The target was an ArnR1-like winged helix-turn-helix domain-containing protein, and the sequence used may represent just one domain of it. The site was largely helical, bringing together residues from both ends of the chain and a few from its middle. The binder was a 69-residue minibinder. All structures and binding effects described here were computed rather than measured.

Target sequence: MPRRTSIDLYAETLQVLRAKGGAERITKLSYGVGVPVDRLKTLLQRLAKAGLIRVEEKEEGTLYILTPRGVEFLKAYWKMKSFLSTLEEQ

Starting binder sequence: EEEFLILLEIIKEDLESLKDSKEKRLKRIVLKILKKALRRLRSEESSEEGENIYMQIIIIAYIIYKRLN

Predicted complex (target, then binder):
């Protein structure tokens, strides 16, 4: 079984964040993305390093927030997937 | 245009971090192409024909990244 690549997981995580109103806690993200919390922490750190999300430490826990750069990544990713899907139909 | 730059940069960075060396020459060639594409995008030379070319480069980079990953 081929694994989802990191790029696909980035997009899926950002998509779940966007669907949740742009900010969410890790446990709900873990459920939404289908990735265990420990693996998702590593993925979120990569996304934050790339500026696709930002991290806010709050009293209630850590909040992960979709950035405008993350929205732009999603736009490009879905344009790419749309074009790729068109090529596969040929 | 900014969205394509972001996606290309992320793919390039993750491709650079891959530790699998079985196809080193292919990885090196793709990284060289991505570096050149990023330079052109950063110079703000944008047109609809240019965007189509960069989309093609993004797709090739994504496919090769999936192959190497």
């Amino acid at each position: 079984m081929p694994r989802r690549t990191s790029i696909d997981l980035y997009a899926e995580t950002l998509q779940v964040l966007r669907a949740k109103g742009g900010a969410e806690r890790i446990t709900k993200l873990s459920y939404g993305v289908g990735v265990p919390v420990d693996r998702l922490k590593t993925l979120l750190q990569r996304l934050a390093k790339a500026g696709l999300i930002r991290v806010e430490e709050k009293e209630e826990g850590t909040l992960y927030i979709l950035t405008p750069r993350g929205v732009e990544f999603l736009k490009a990713y879905w344009k790419m997937k749309s074009f790729l899907s068109t090529l596969e139909e040929q | 245009e900014e969205e394509f730059l972001i996606l290309l940069e992320i793919i390039k960075e993750d491709l650079e971090s891959l530790k699998d060396s079985k196809e080193k020459r292919l990885k090196r060639i793709v990284l060289k192409i991505l570096k050149k594409a990023l330079r052109r995008l950063r110079s703000e030379e944008s047109s609809e024909e240019g965007e189509n070319i960069y989309m093609q480069i993004i797709i090739i980079a994504y496919i090769i990244y999936k192959r190497l990953n």

The starting design, which served as the first lead, presented helices 1 and 3 to the site. There the target offered nonpolar side chains, including Ile7, Phe73, Met80 and Leu84, alongside charged ones such as Arg46, Arg69, Glu72 and Lys79.

## Variant 1: Y65H and N69W

Predicted engagement of the target by the Y65H/N69W variant persisted essentially unchanged. Binder Tyr65, in helix 3, had rested against target Thr5 and Ile7. Histidine kept Ile7, lost Thr5 and hydrogen-bonded to target Ser6. At the binder's tail, Asn69 had only grazed Thr5 and Ser6, whereas tryptophan leaned on Ser6. Binder Phe4 also reached target Ala76. Gains and losses may have cancelled, and neither substitution was kept.

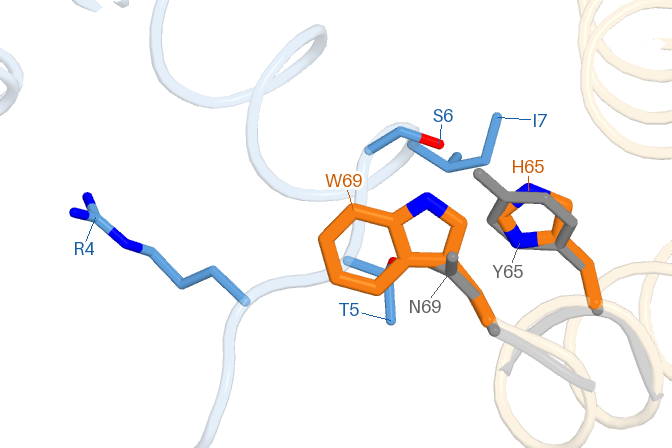
Y65H and N69W near target Thr5, Ser6 and Ile7, with old side chains in gray, new ones in orange and target residues in blue. Each close-up shows one of several predicted models, with close polar atoms joined by dashes; the text counts only contacts that most of the models share.

## Variant 2: D14P

With D14P, the binder was predicted to hold the target far more loosely than the current lead did. Binder Asp14, in helix 1, had touched target Ile7 and Tyr10, hydrogen-bonded to Tyr10 and formed a salt bridge with target Arg46. The variant could not be placed reliably. Proline can make neither polar interaction, and it may also have distorted the helix.

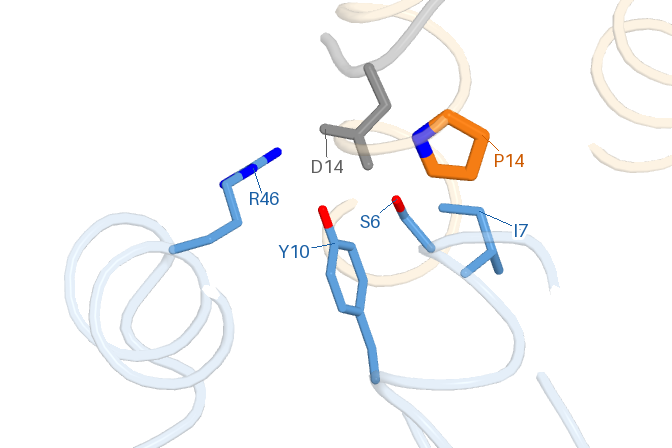
D14P laid onto the earlier design's pose, beside target Ile7, Tyr10 and Arg46.

## Variant 3: I6L and D14T

When the binder carried I6L and D14T, its predicted affinity fell sharply. Binder Ile6, in helix 1, had lain against target Arg69, Glu72 and Phe73, and no dependable pose showed whether leucine could do likewise. Threonine at position 14 can hydrogen-bond but has no charge to offer Arg46. That loss could explain the result, although the two substitutions were not separated.

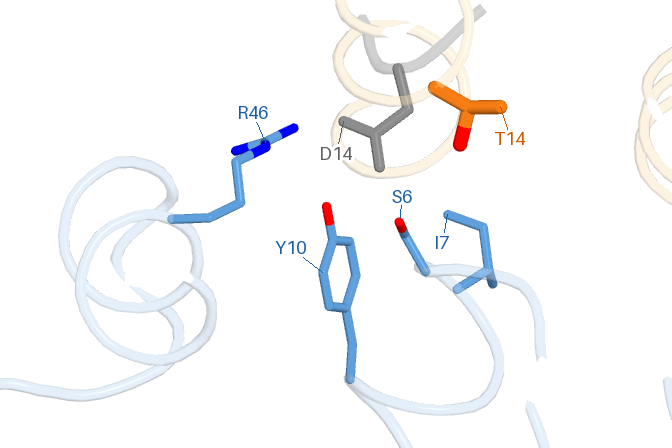
D14T laid onto the earlier design's pose, near target Tyr10 and Arg46.

## Variant 4: D14I

With D14I engineered into the binder, the target was expected to find it a much looser partner. The binding mode became uncertain. Isoleucine favors helices more than proline does, yet fared poorly too, which pointed to the missing carboxylate and its bonds to target Tyr10 and Arg46 as the common cause.

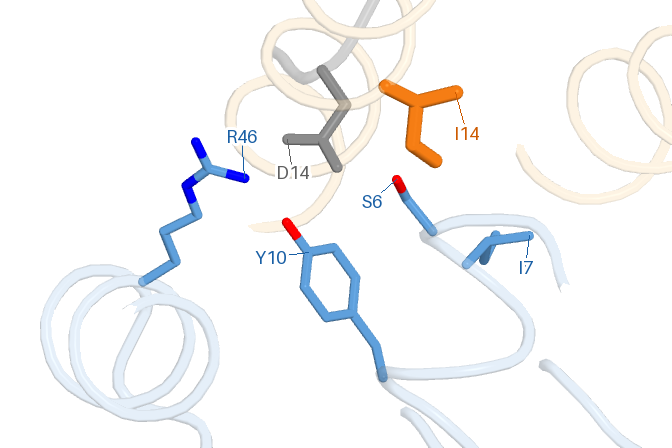
D14I with target Ser6, Ile7, Tyr10 and Arg46.

## Variant 5: M55E

Modelled engagement of the target by the M55E variant waned. Binder Met55, in helix 3, had nestled against target Lys79, Met80 and Phe83. Glutamate made no lasting contact, even with the lysine nearby, though binder Phe4 gained a contact with target Ala76. This patch apparently suited a nonpolar side chain better than a carboxylate, which is costly to strip of water.

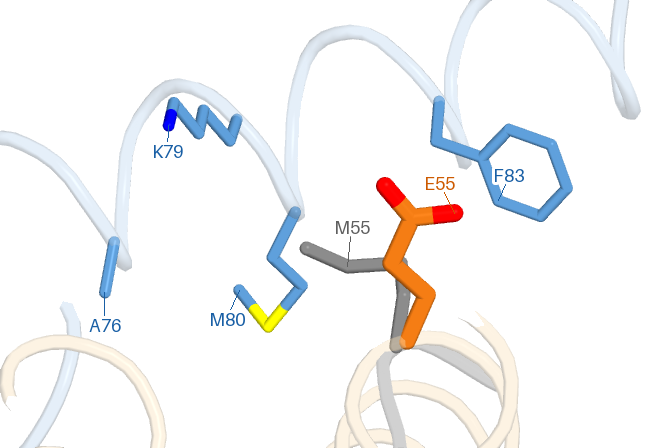
M55E with target Lys79, Met80 and Phe83.

## Variant 6: L7F

The binder bearing L7F was predicted to grip the target more tightly. Binder Leu7, in helix 1, had met target Phe73, Ala76 and Met80. Phenylalanine retained these and also reached target Ile7 and Tyr77, so the larger ring probably filled this hydrophobic hollow more completely. Elsewhere, binder Phe4 lost touch with target Lys79, and binder Lys66 no longer sat close to the like-charged target Lys81. This variant became the current lead.

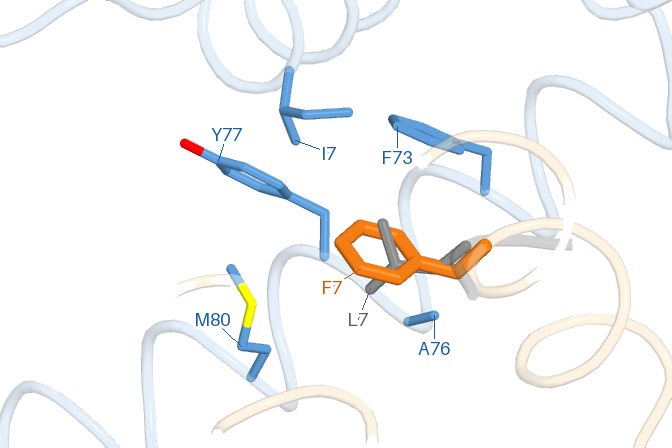
L7F among target Ile7, Phe73, Ala76, Tyr77 and Met80.

## Variant 7: F7V and I58G

Once F7V and I58G were introduced, computed affinity dropped steeply, and no trustworthy pose emerged. Valine is probably too short to span the hollow that binder Phe7 had filled. Glycine removed the helix 3 side chain that had touched target Met80, and it also tends to destabilize helices. Either substitution, or both, could have been responsible.

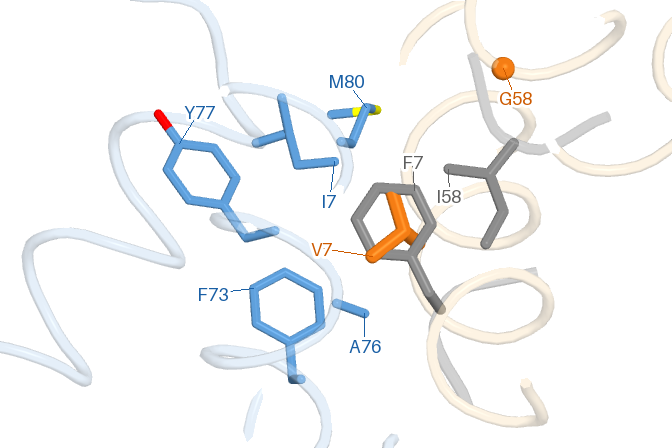
F7V and I58G near target Phe73, Tyr77 and Met80.

## Variant 8: E3S

Given E3S, the binder was predicted to be a looser partner for the target. Binder Glu3, early in helix 1, had stretched along target Glu72, Lys75, Ala76 and Lys79 and formed a salt bridge with Lys79. Serine touched only Glu72, while binder Phe4 returned to Lys79. The lost reach and charge pairing evidently outweighed any relief from repulsion by Glu72.

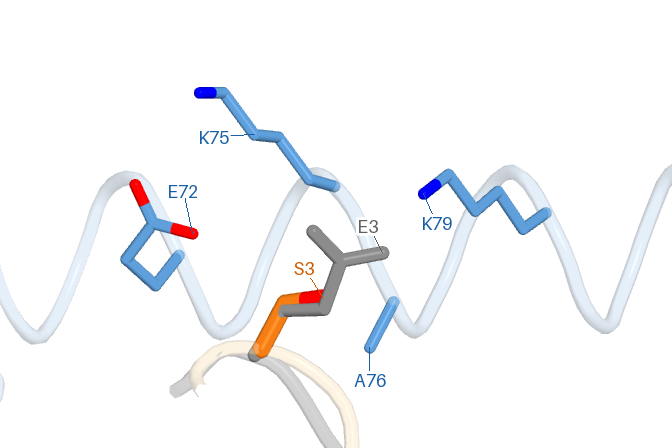
E3S with target Glu72, Lys75, Ala76 and Lys79.

## Variant 9: K66Y

Predicted engagement by the K66Y variant weakened greatly. Binder Lys66, near the end of helix 3, had leaned only on target Thr5, and the tyrosine variant lacked a well-defined pose. So modest a contact did not explain so large a loss.

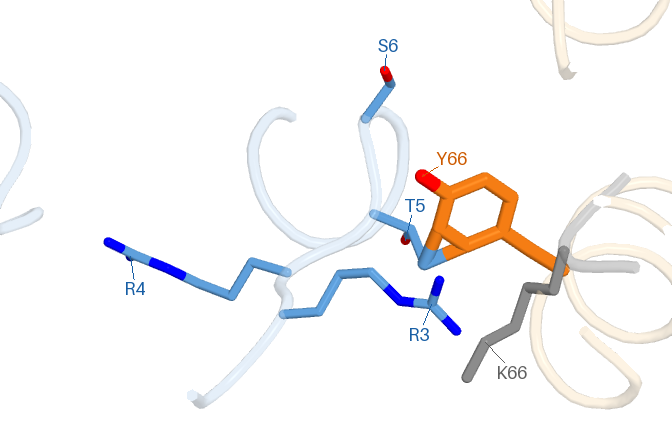
K66Y beside target Arg3, Arg4, Thr5 and Ser6.

## Variant 10: I63M

With I63M, the binder was computed to hold the target more loosely. Binder Ile63, in helix 3, had just brushed target Leu84. Methionine made no consistent contact, although binder Phe4 regained target Lys79. The more flexible side chain may have settled less readily here, but these small changes gave only a partial explanation.

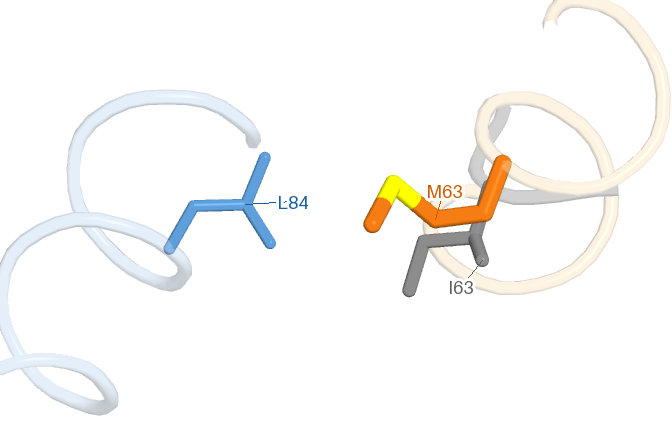
I63M near target Leu84.

## Variant 11: D14Y

When the binder carried D14Y, its expected affinity fell far below the current lead's. Binder Asp14 had still been bonded to target Tyr10 and Arg46, whereas the variant had no credible placement. Tyrosine offers a hydroxyl but no negative charge, and like the earlier replacements it could not reproduce the salt bridge.

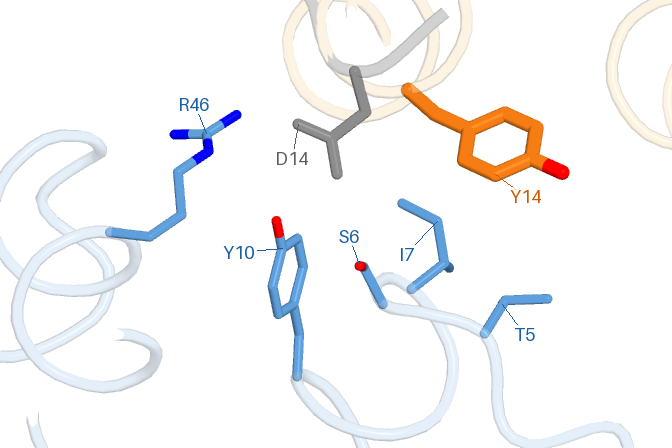
D14Y laid onto the earlier design's pose, near target Ile7, Tyr10 and Arg46.

## Variant 12: E3K

With E3K built in, the target was predicted to find the binder a far looser partner. The pose could not be established. Lysine might have paired with target Glu72, but it forfeited the salt bridge to target Lys79 and would bring positive charge near both Lys75 and Lys79. Those lysines seemed to govern the preference here.

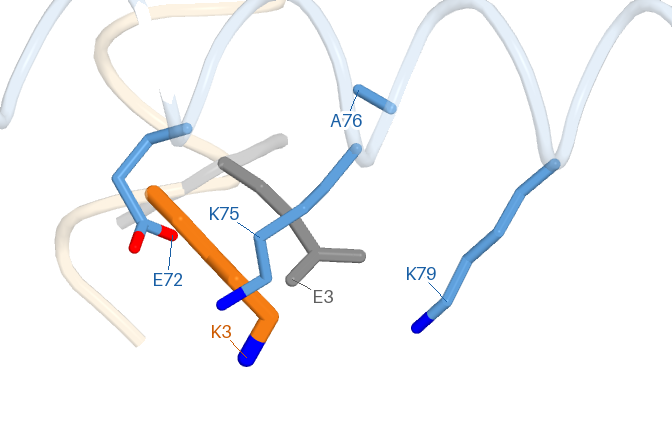
E3K laid onto the earlier design's pose, beside target Glu72, Lys75 and Lys79.

## Variant 13: Y62N

Computed engagement by the Y62N variant declined steeply, leaving the binding mode unresolved. Binder Tyr62, in helix 3, had lain against target Ile7, Asp8, Met80 and Leu84 while hydrogen-bonding to Asp8 and Lys81. Asparagine can form hydrogen bonds, but it presumably lacked both the length to reach those partners and the ring to cover the nonpolar surface.

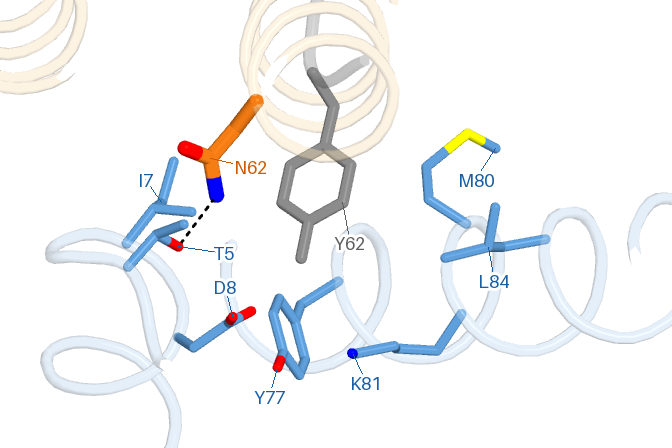
Y62N with target Ile7, Asp8, Met80, Lys81 and Leu84.

## Variant 14: I10Y

The binder bearing I10Y was predicted to hold the target much more loosely. Binder Ile10, in helix 1, had fitted among target Tyr10, Ala50, Leu52 and Phe73. No reliable arrangement was found for tyrosine, whose bulk and hydroxyl may have been ill suited to this nonpolar recess. The benefit of an aromatic ring at position 7 did not carry over to the next helical turn.

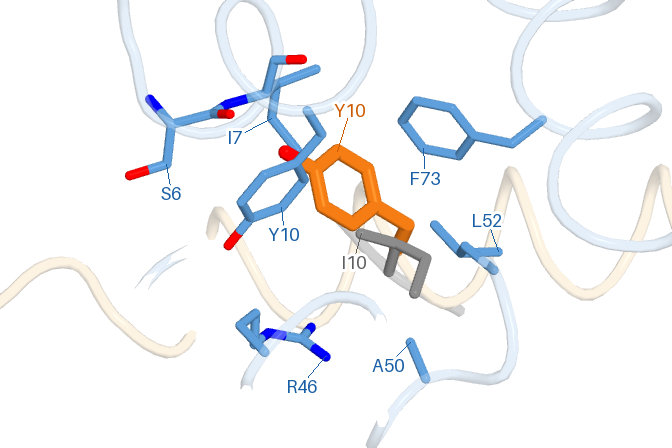
I10Y laid onto the earlier design's pose, among target Tyr10, Ala50, Leu52 and Phe73.

## Variant 15: E3Y

When E3Y was introduced, modelled affinity dropped markedly, and the binder's placement became doubtful. Tyrosine had ample size to cover the surface that binder Glu3 had occupied, but no charge to pair with target Lys79. Together with serine and lysine, it suggested that the acidic group was what mattered.

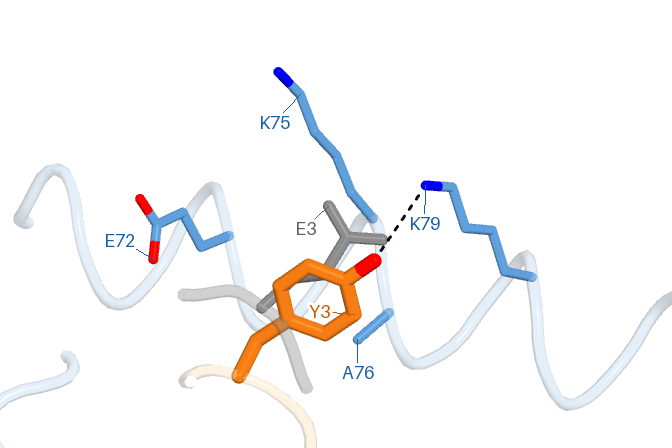
E3Y with target Glu72, Lys75, Ala76 and Lys79.

## Variant 16: K66G

Given K66G, the binder was expected to be a much looser partner. The contact between binder position 66 and target Thr5 disappeared, and the binder shifted on the target. Both a bulky and a minimal replacement had now fared badly, so lysine may have helped through its charge or its support of the helix. The contacts alone did not settle the reason.

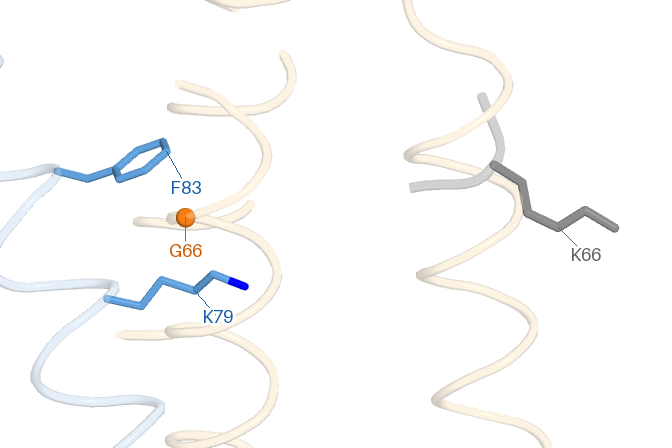
K66G with the old binder laid onto the new pose, showing target Lys79 and Phe83.

## Variant 17: Q56K

Predicted engagement by the Q56K variant stayed about level. Neither glutamine nor lysine at this helix 3 position made persistent contact with the target, so the added charge probably had little to act on. The current lead was retained.

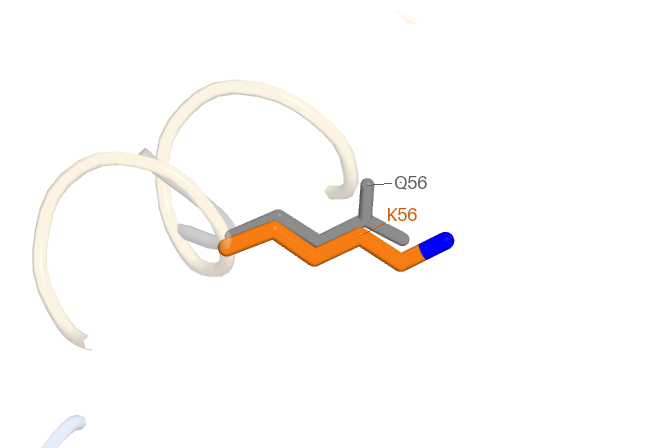
Q56K, with no target residue close enough to be drawn.

## Variant 18: M55L and N69E

With M55L and N69E, the binder was predicted to hold the target more tightly. Binder Leu55 preserved methionine's contacts with target Lys79 and Met80 but gave up Phe83. At the tail, where Asn69 had merely skimmed target Thr5, glutamate settled against it and hydrogen-bonded to both the backbone and side chain of target Ser6. In addition, the backbone of binder Glu3 hydrogen-bonded to target Glu72, binder Phe4 recovered Lys79 and binder Ile59 reached Met80.

The anchored tail was a plausible source of the gain, but neither substitution was tested alone. Both were carried into the current lead.

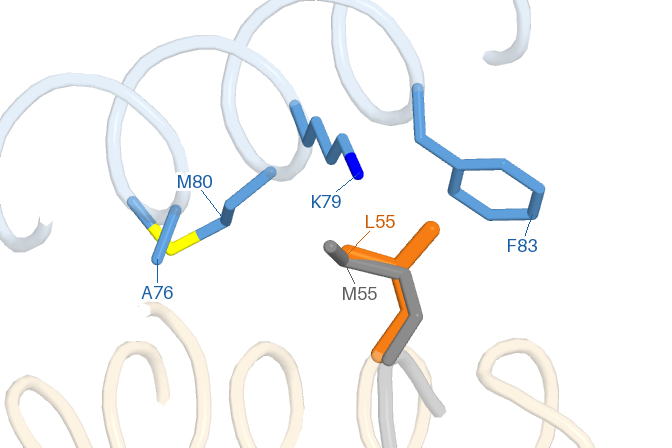
M55L with target Ala76, Lys79, Met80 and Phe83.

## Variant 19: Y54F and I57A

When the binder carried Y54F and I57A, its predicted affinity fell. Neither helix 3 position maintained contact with the target before or after. Yet the salt bridge from binder Glu9 to target Arg69 vanished, as did the contact between binder Ile59 and target Met80. Trimming these side chains may have altered the binder's own packing and thus its interface. The pair was not kept.

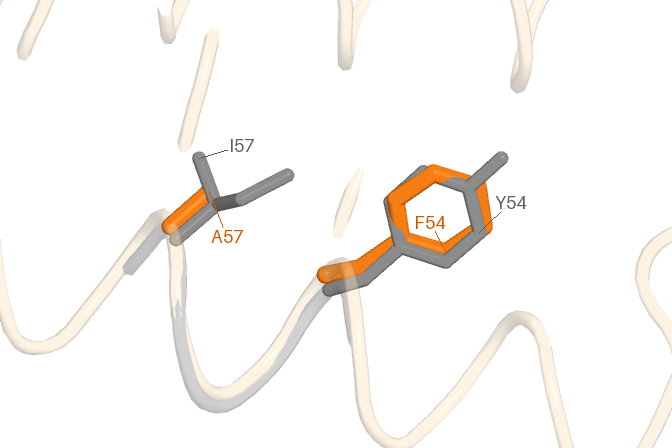
Y54F and I57A, with no target residue close enough to be drawn.

## What the predictions favored

The best design was variant 18, which carried L7F, M55L and N69E. It was predicted to bind far better than the starting design, and its interface was modelled with confidence.

Final binder sequence: EEEFLIFLEIIKEDLESLKDSKEKRLKRIVLKILKKALRRLRSEESSEEGENIYLQIIIIAYIIYKRLE

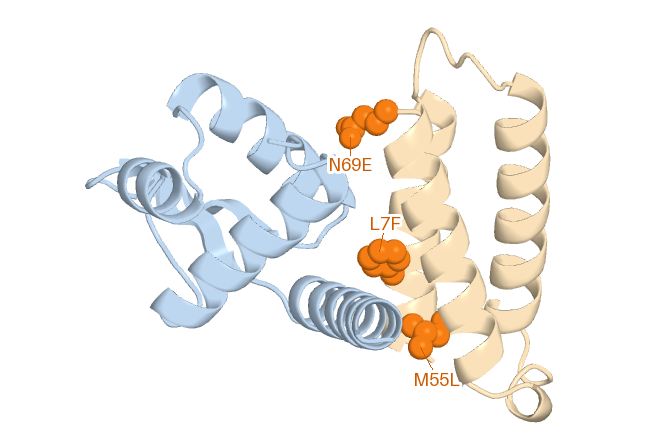
The final complex, with the target in pale blue, the binder in pale orange and side chains that differ from the start as orange spheres.

The predictions favored a nonpolar center with side chains matched to each recess: phenylalanine at binder position 7 against target Phe73, Tyr77 and Met80, a compact isoleucine at 10, and methionine or leucine at 55. Binder Tyr62 joined nonpolar contact to hydrogen bonds with target Asp8 and Lys81.

Around that center they favored acidic binder residues, above all Asp14 for target Tyr10 and Arg46, and Glu3 for target Lys79. Binder Glu69 at target Ser6 was part of a favorable pair of substitutions. Binder Lys66 and Ile63 were best retained, for less evident reasons.

The changes to avoid were removing the acid at binder position 3 or 14, placing one at 55, putting tyrosine at 10 and shortening Tyr62. Trimming Phe7 and Ile58 together was also disfavored, as was trimming Tyr54 and Ile57 together, even though those last two lay off the interface.